Mutational analysis of a minibinder against a DUF4143 domain-containing protein

The target was a DUF4143 domain-containing protein from Parachlamydia acanthamoebae.

Target sequence: MHTFNLSLNFGKLLENQVYLDLRRQKKEIFYYSTSEGYEIDFITKVREGQFEMIQVVWDKSDPLTFEREERALISAEKELGIKGRMIDYETYLKSFQTF

Starting minibinder sequence: HIPLRPEDEAALAGVVRELRERFRAEVVAERVPGGFRALVHGPSPRSEDEENPDMITLHLEAKNINFLKAMYITIYRTLAEQPGKLLDNAELIQ

All structures and binding outcomes described here were computed, not measured, and these predictions would have to be tested by experiment.

The mutation R77D, in helix 2 of the binder, ranked worse than the starting design. It replaced a long, positive side chain with a short, negative one, but neither design could be placed reliably on the target, so no contact could account for the decline.

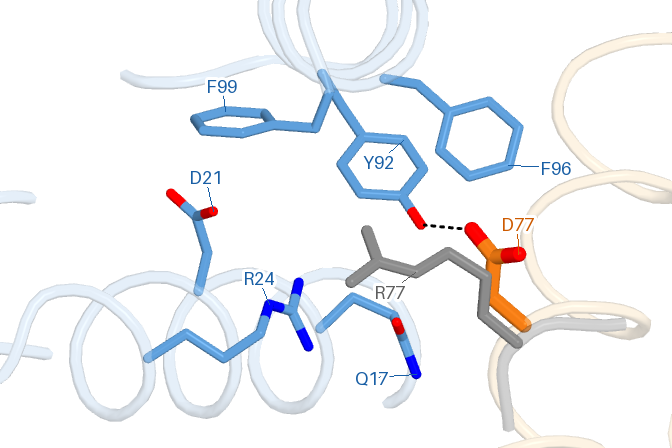
R77D, with the old side chain in gray, the new one in orange, and target residues including Gln17, Asp21 and Arg24 in blue. Here and below, any dashes link polar atoms that lie close in one sampled model; the text goes by what most predictions agree on, which may be fewer bonds.

L92Y, in strand 4, left the ranking essentially unchanged. The binding mode remained uncertain with either leucine or the larger, aromatic tyrosine, and the starting design was retained.

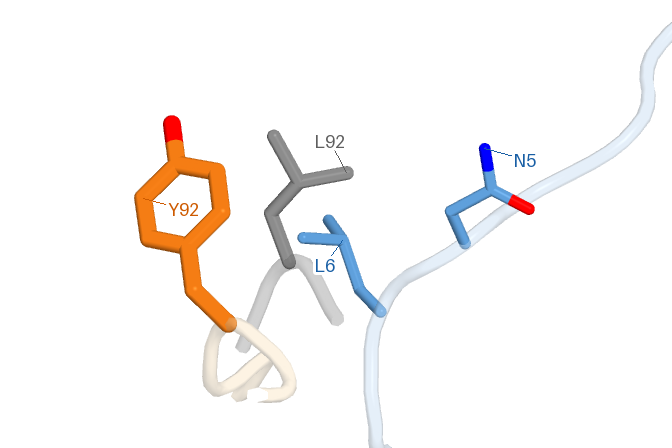
L92Y beside target Asn5 and Leu6.

A70I was expected to hurt binding. It introduced a bulkier, branched side chain into helix 2, but without a dependable model of either complex the cause was unclear. Alanine was kept.

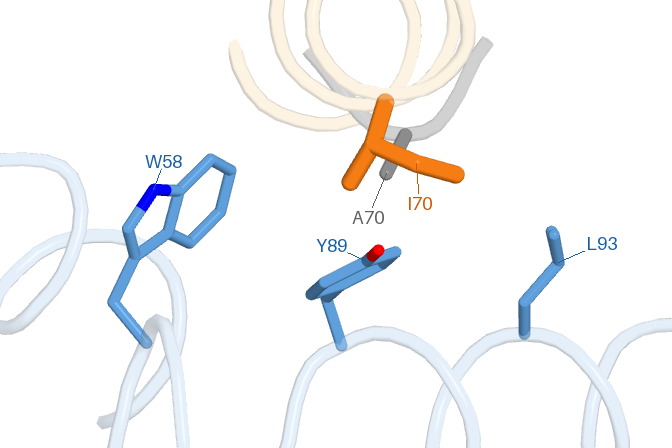
A70I with target Trp58, Tyr89 and Leu93.

F67M, also in helix 2, was predicted to boost binding greatly. The binder now adopted a well-defined position, with Met67 resting against target Trp58, Asp59 and Tyr89. A flexible, nonpolar methionine may have fitted against the two aromatic residues more easily than a rigid phenyl ring. This variant became the best design so far.

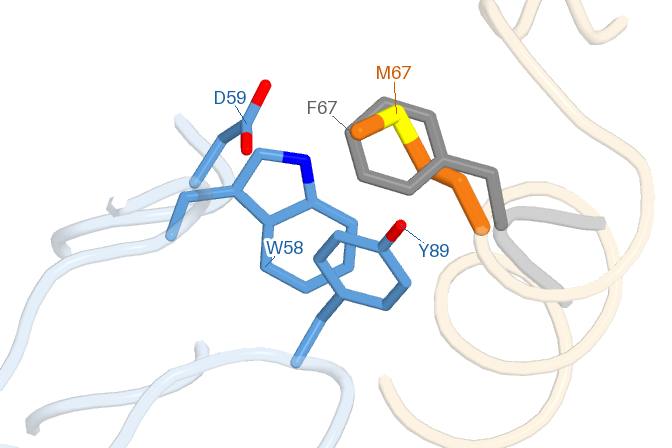
F67M with target Trp58, Asp59 and Tyr89.

On the F67M background, M71H ranked far worse. Both side chains, one helical turn from binder Met67, lay against target Phe10 and Trp58. Elsewhere, binder Ala90 gained contact with target Leu6, and binder Glu81 lost it with target Leu20. Since position 71 kept its partners, the penalty probably came from placing a polar, less adaptable ring on a hydrophobic surface. Met71 was retained.

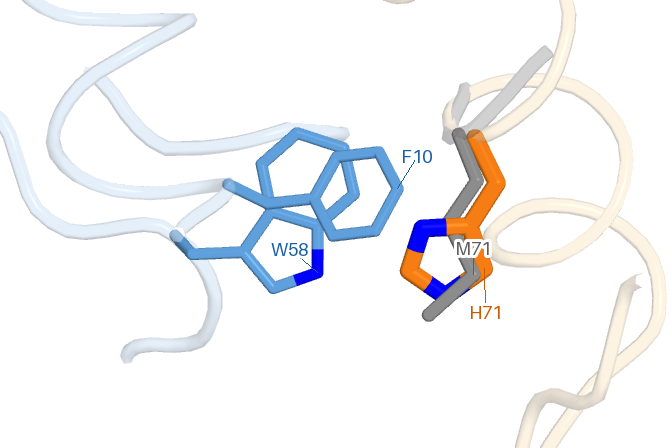
M71H next to target Phe10 and Trp58.

E91D, in strand 4, made no appreciable difference to predicted binding. Glutamate had only grazed target Asn5, Leu6 and Ser7, and the shorter aspartate brushed Asn5 and Ser7, while binder Asn66 parted from target Leu93. So lightly engaged a side chain apparently tolerated shortening, and the mutation was not adopted.

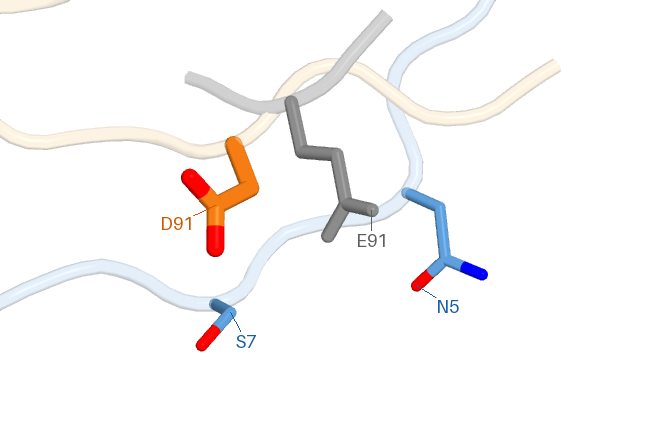
E91D near target Asn5 and Ser7.

The T74M variant ranked level with the best design so far. In helix 2, threonine had touched target Phe10 and Leu13, whereas methionine also reached Leu14, Gln17, Trp58 and Tyr92. Binder Ala90 met target Leu6, and binder Glu81 left target Leu20. Wider coverage of this largely hydrophobic patch thus brought no net advantage, and threonine stayed.

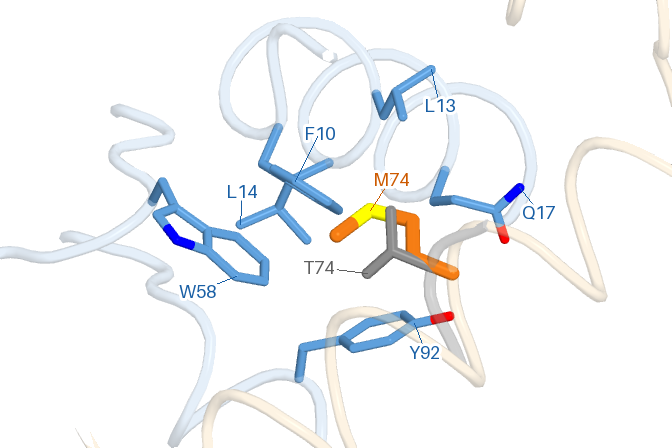
T74M among target Phe10, Leu13, Leu14, Gln17, Trp58 and Tyr92.

I93M, in the binder's C-terminal loop, was expected neither to help nor to hurt. Isoleucine had leaned on target Asn5, but methionine found no lasting partner, and binder Asn66 lost contact with target Leu93. These contacts seemed to contribute little, and the variant was set aside.

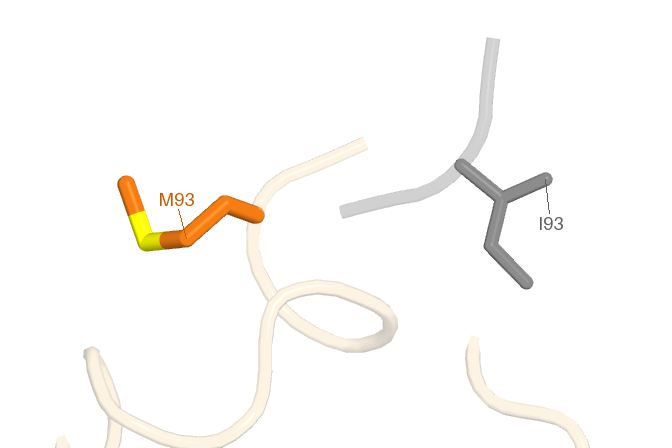
I93M, with the earlier binder superimposed on the new pose and no target residue near enough to show.

I93L had a neutral predicted effect as well. Leucine kept the contact with target Asn5, added a backbone hydrogen bond to it and reached Ser7, while binder Arg22 and Phe23 met target Phe99. The similar standing of three nonpolar residues suggested that exact shape mattered little at this position. Ile93 remained.

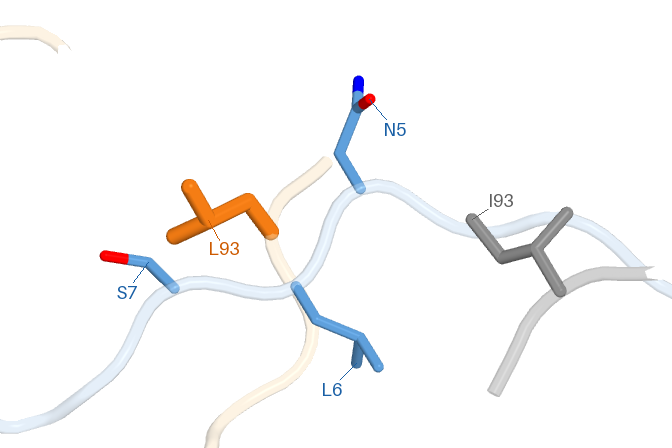
I93L with target Asn5, Leu6 and Ser7, the earlier binder superimposed on the new pose.

T74I was expected to help binding. Where threonine had met target Phe10 and Leu13, isoleucine lay against Leu13, Leu14, Trp58 and Tyr92. Binder Thr78 gained a hydrogen bond to target Gln17, and binder Ala90 reached target Leu6, although binder Ala70 and Arg77 lost their packing against target Trp58 and Gln17, respectively. Isoleucine retains the branching of threonine without its hydroxyl, and this compact, nonpolar shape may have suited the patch better than the flexible methionine. F67M/T74I became the best design so far.

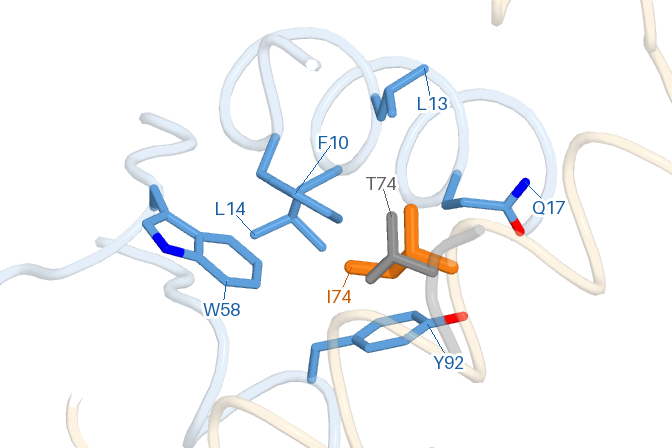
T74I among target Phe10, Leu13, Leu14, Gln17, Trp58 and Tyr92.

Adding N89Q, in helix 3, did not noticeably shift the ranking. Like asparagine, glutamine touched target Lys12 and Leu13 and formed a backbone hydrogen bond with Asn9. The longer amide offered nothing new and was not carried forward.

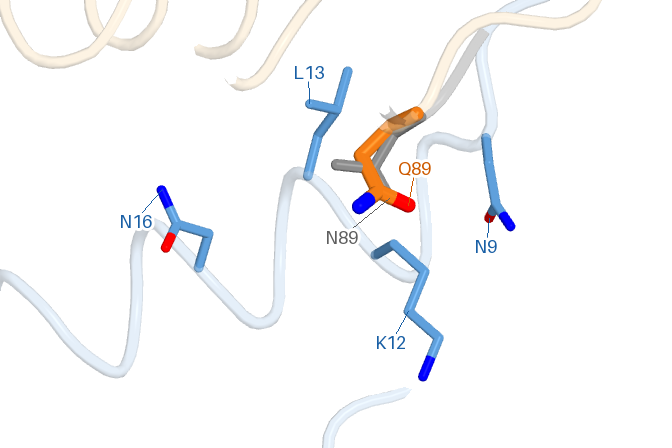
N89Q with target Asn9, Lys12, Leu13 and Asn16.

R22H, in helix 1, also left predicted binding about the same. Arginine had rested on target Phe96, whereas histidine made no persistent contact, which implied that the interaction was dispensable. The mutation was dropped.

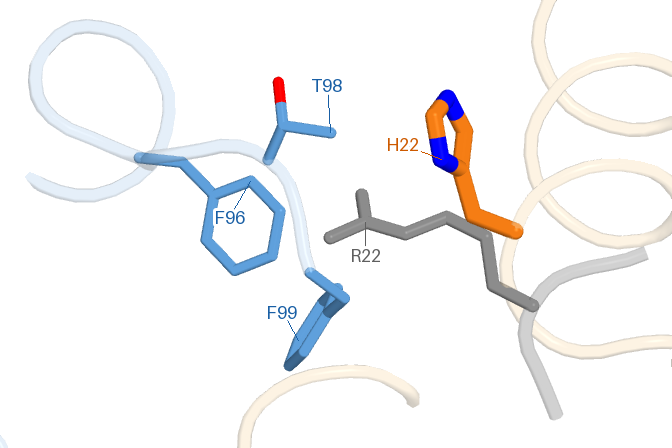
R22H near target Phe96, Thr98 and Phe99.

A70D was predicted to diminish binding sharply. Aspartate faced the same target residues as alanine, Tyr89 and Leu93, probably at the cost of burying a charge in nonpolar surroundings. Along helix 2, binder Asn66 lost target Leu93, binder Ile73 lost target Phe96, and binder Arg77 shifted from target Phe96 to Phe99. Together with the structurally unresolved A70I result, this suggested a need for a small, uncharged residue, and Ala70 was kept.

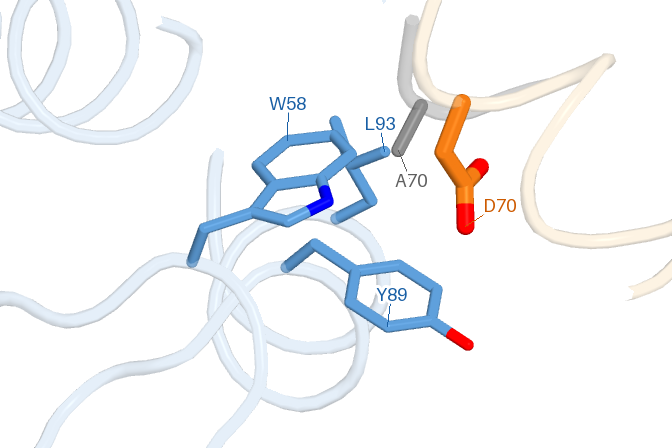
A70D with target Trp58, Tyr89 and Leu93.

N89S ranked on a par with the best design so far and was not retained. Serine preserved the backbone hydrogen bond to target Asn9 and the contact with Leu13 but no longer reached Lys12, and binder Ala90 lost target Leu6. Asparagine, glutamine and serine all supplied that backbone bond, which may explain their equivalence.

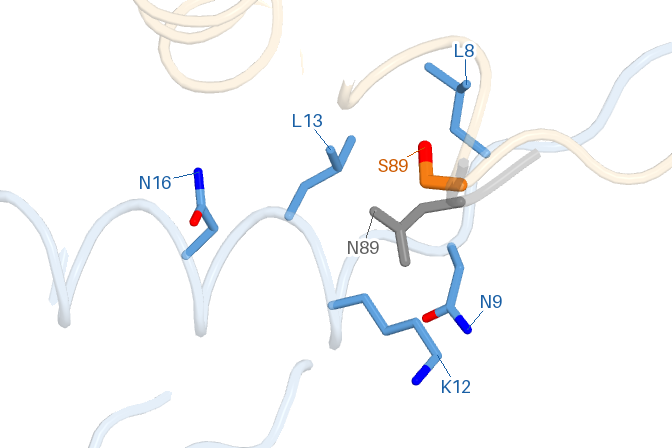
N89S with target Leu8, Asn9, Lys12, Leu13 and Asn16.

M67E ranked worse. Glutamate still lay against target Trp58 and Tyr89 and even formed a hydrogen bond to Trp58, but it brought a negative charge close to target Asp59, which methionine had contacted. Binder Lys63 also lost its hydrogen bond to target Ser61. Repulsion plausibly outweighed the gains, which included contacts of binder Ala70 with target Trp58 and binder Ile74 with target Gln17. Methionine stayed.

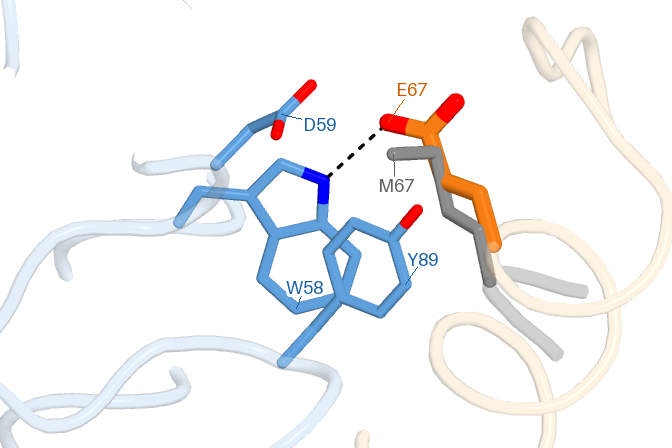
M67E beside target Trp58, Asp59 and Tyr89.

N64P, in the loop before helix 2, was predicted to boost binding. Asparagine had formed a hydrogen bond to target Tyr89, which proline only skimmed. Binder Lys63, Ala70 and Leu86 also lost interactions with target Ser61, Leu93 and Leu13, respectively. In exchange, binder Val15 met target Phe99, binder Asn52 met target Met1, and binder Asp54 formed a hydrogen bond to the backbone of target His2. The local contacts did not explain the improvement, though proline may have stiffened the loop and adjusted how the binder sat. The mutation was kept.

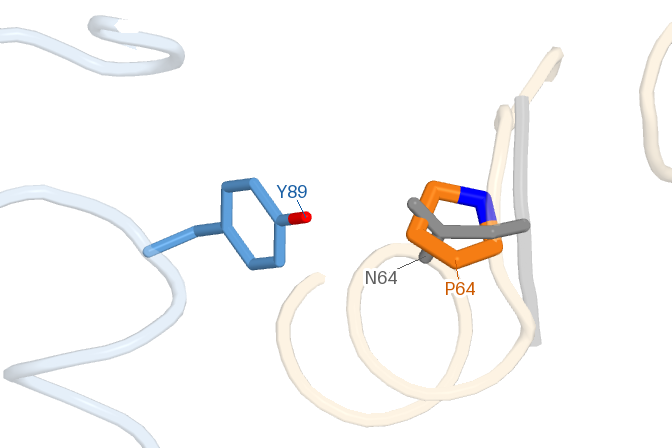
N64P next to target Tyr89.

The best design overall was N64P/F67M/T74I, which ranked far better than the starting design and had a confidently predicted interface.

Final sequence: HIPLRPEDEAALAGVVRELRERFRAEVVAERVPGGFRALVHGPSPRSEDEENPDMITLHLEAKPINMLKAMYIIIYRTLAEQPGKLLDNAELIQ

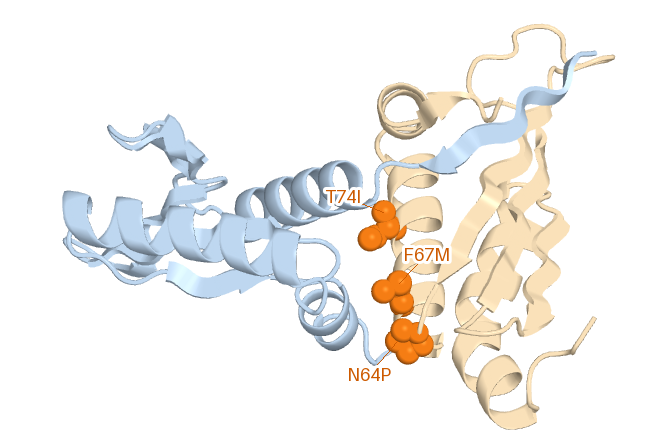
The final complex, with the target in pale blue, the binder in pale orange and the N64P/F67M/T74I side chains as orange spheres.

Taken together, the predictions favored a binder whose helix 2 presented a nonpolar face to target Phe10, Leu13, Leu14, Trp58, Tyr89 and Tyr92. The preferred binder residues were flexible methionines at 67 and 71, a small alanine at 70 and a branched isoleucine at 74, preceded by proline at loop position 64. In the final model, salt bridges bordered this face, linking binder Arg77 to target Asp21, binder Glu81 to target Arg24 and binder Lys63 to target Asp59.

Backbone hydrogen bonds to the target's N-terminal segment formed the other main part of the modelled interface. They came from binder Met55, Thr57 and His59, which were not varied, and from binder positions 89, 91 and 93, which tolerated the substitutions tried. The changes that the predictions disfavored all lay in helix 2: phenylalanine or a negative charge at 67, added bulk or an acidic group at 70, a polar ring at 71, and charge reversal at 77.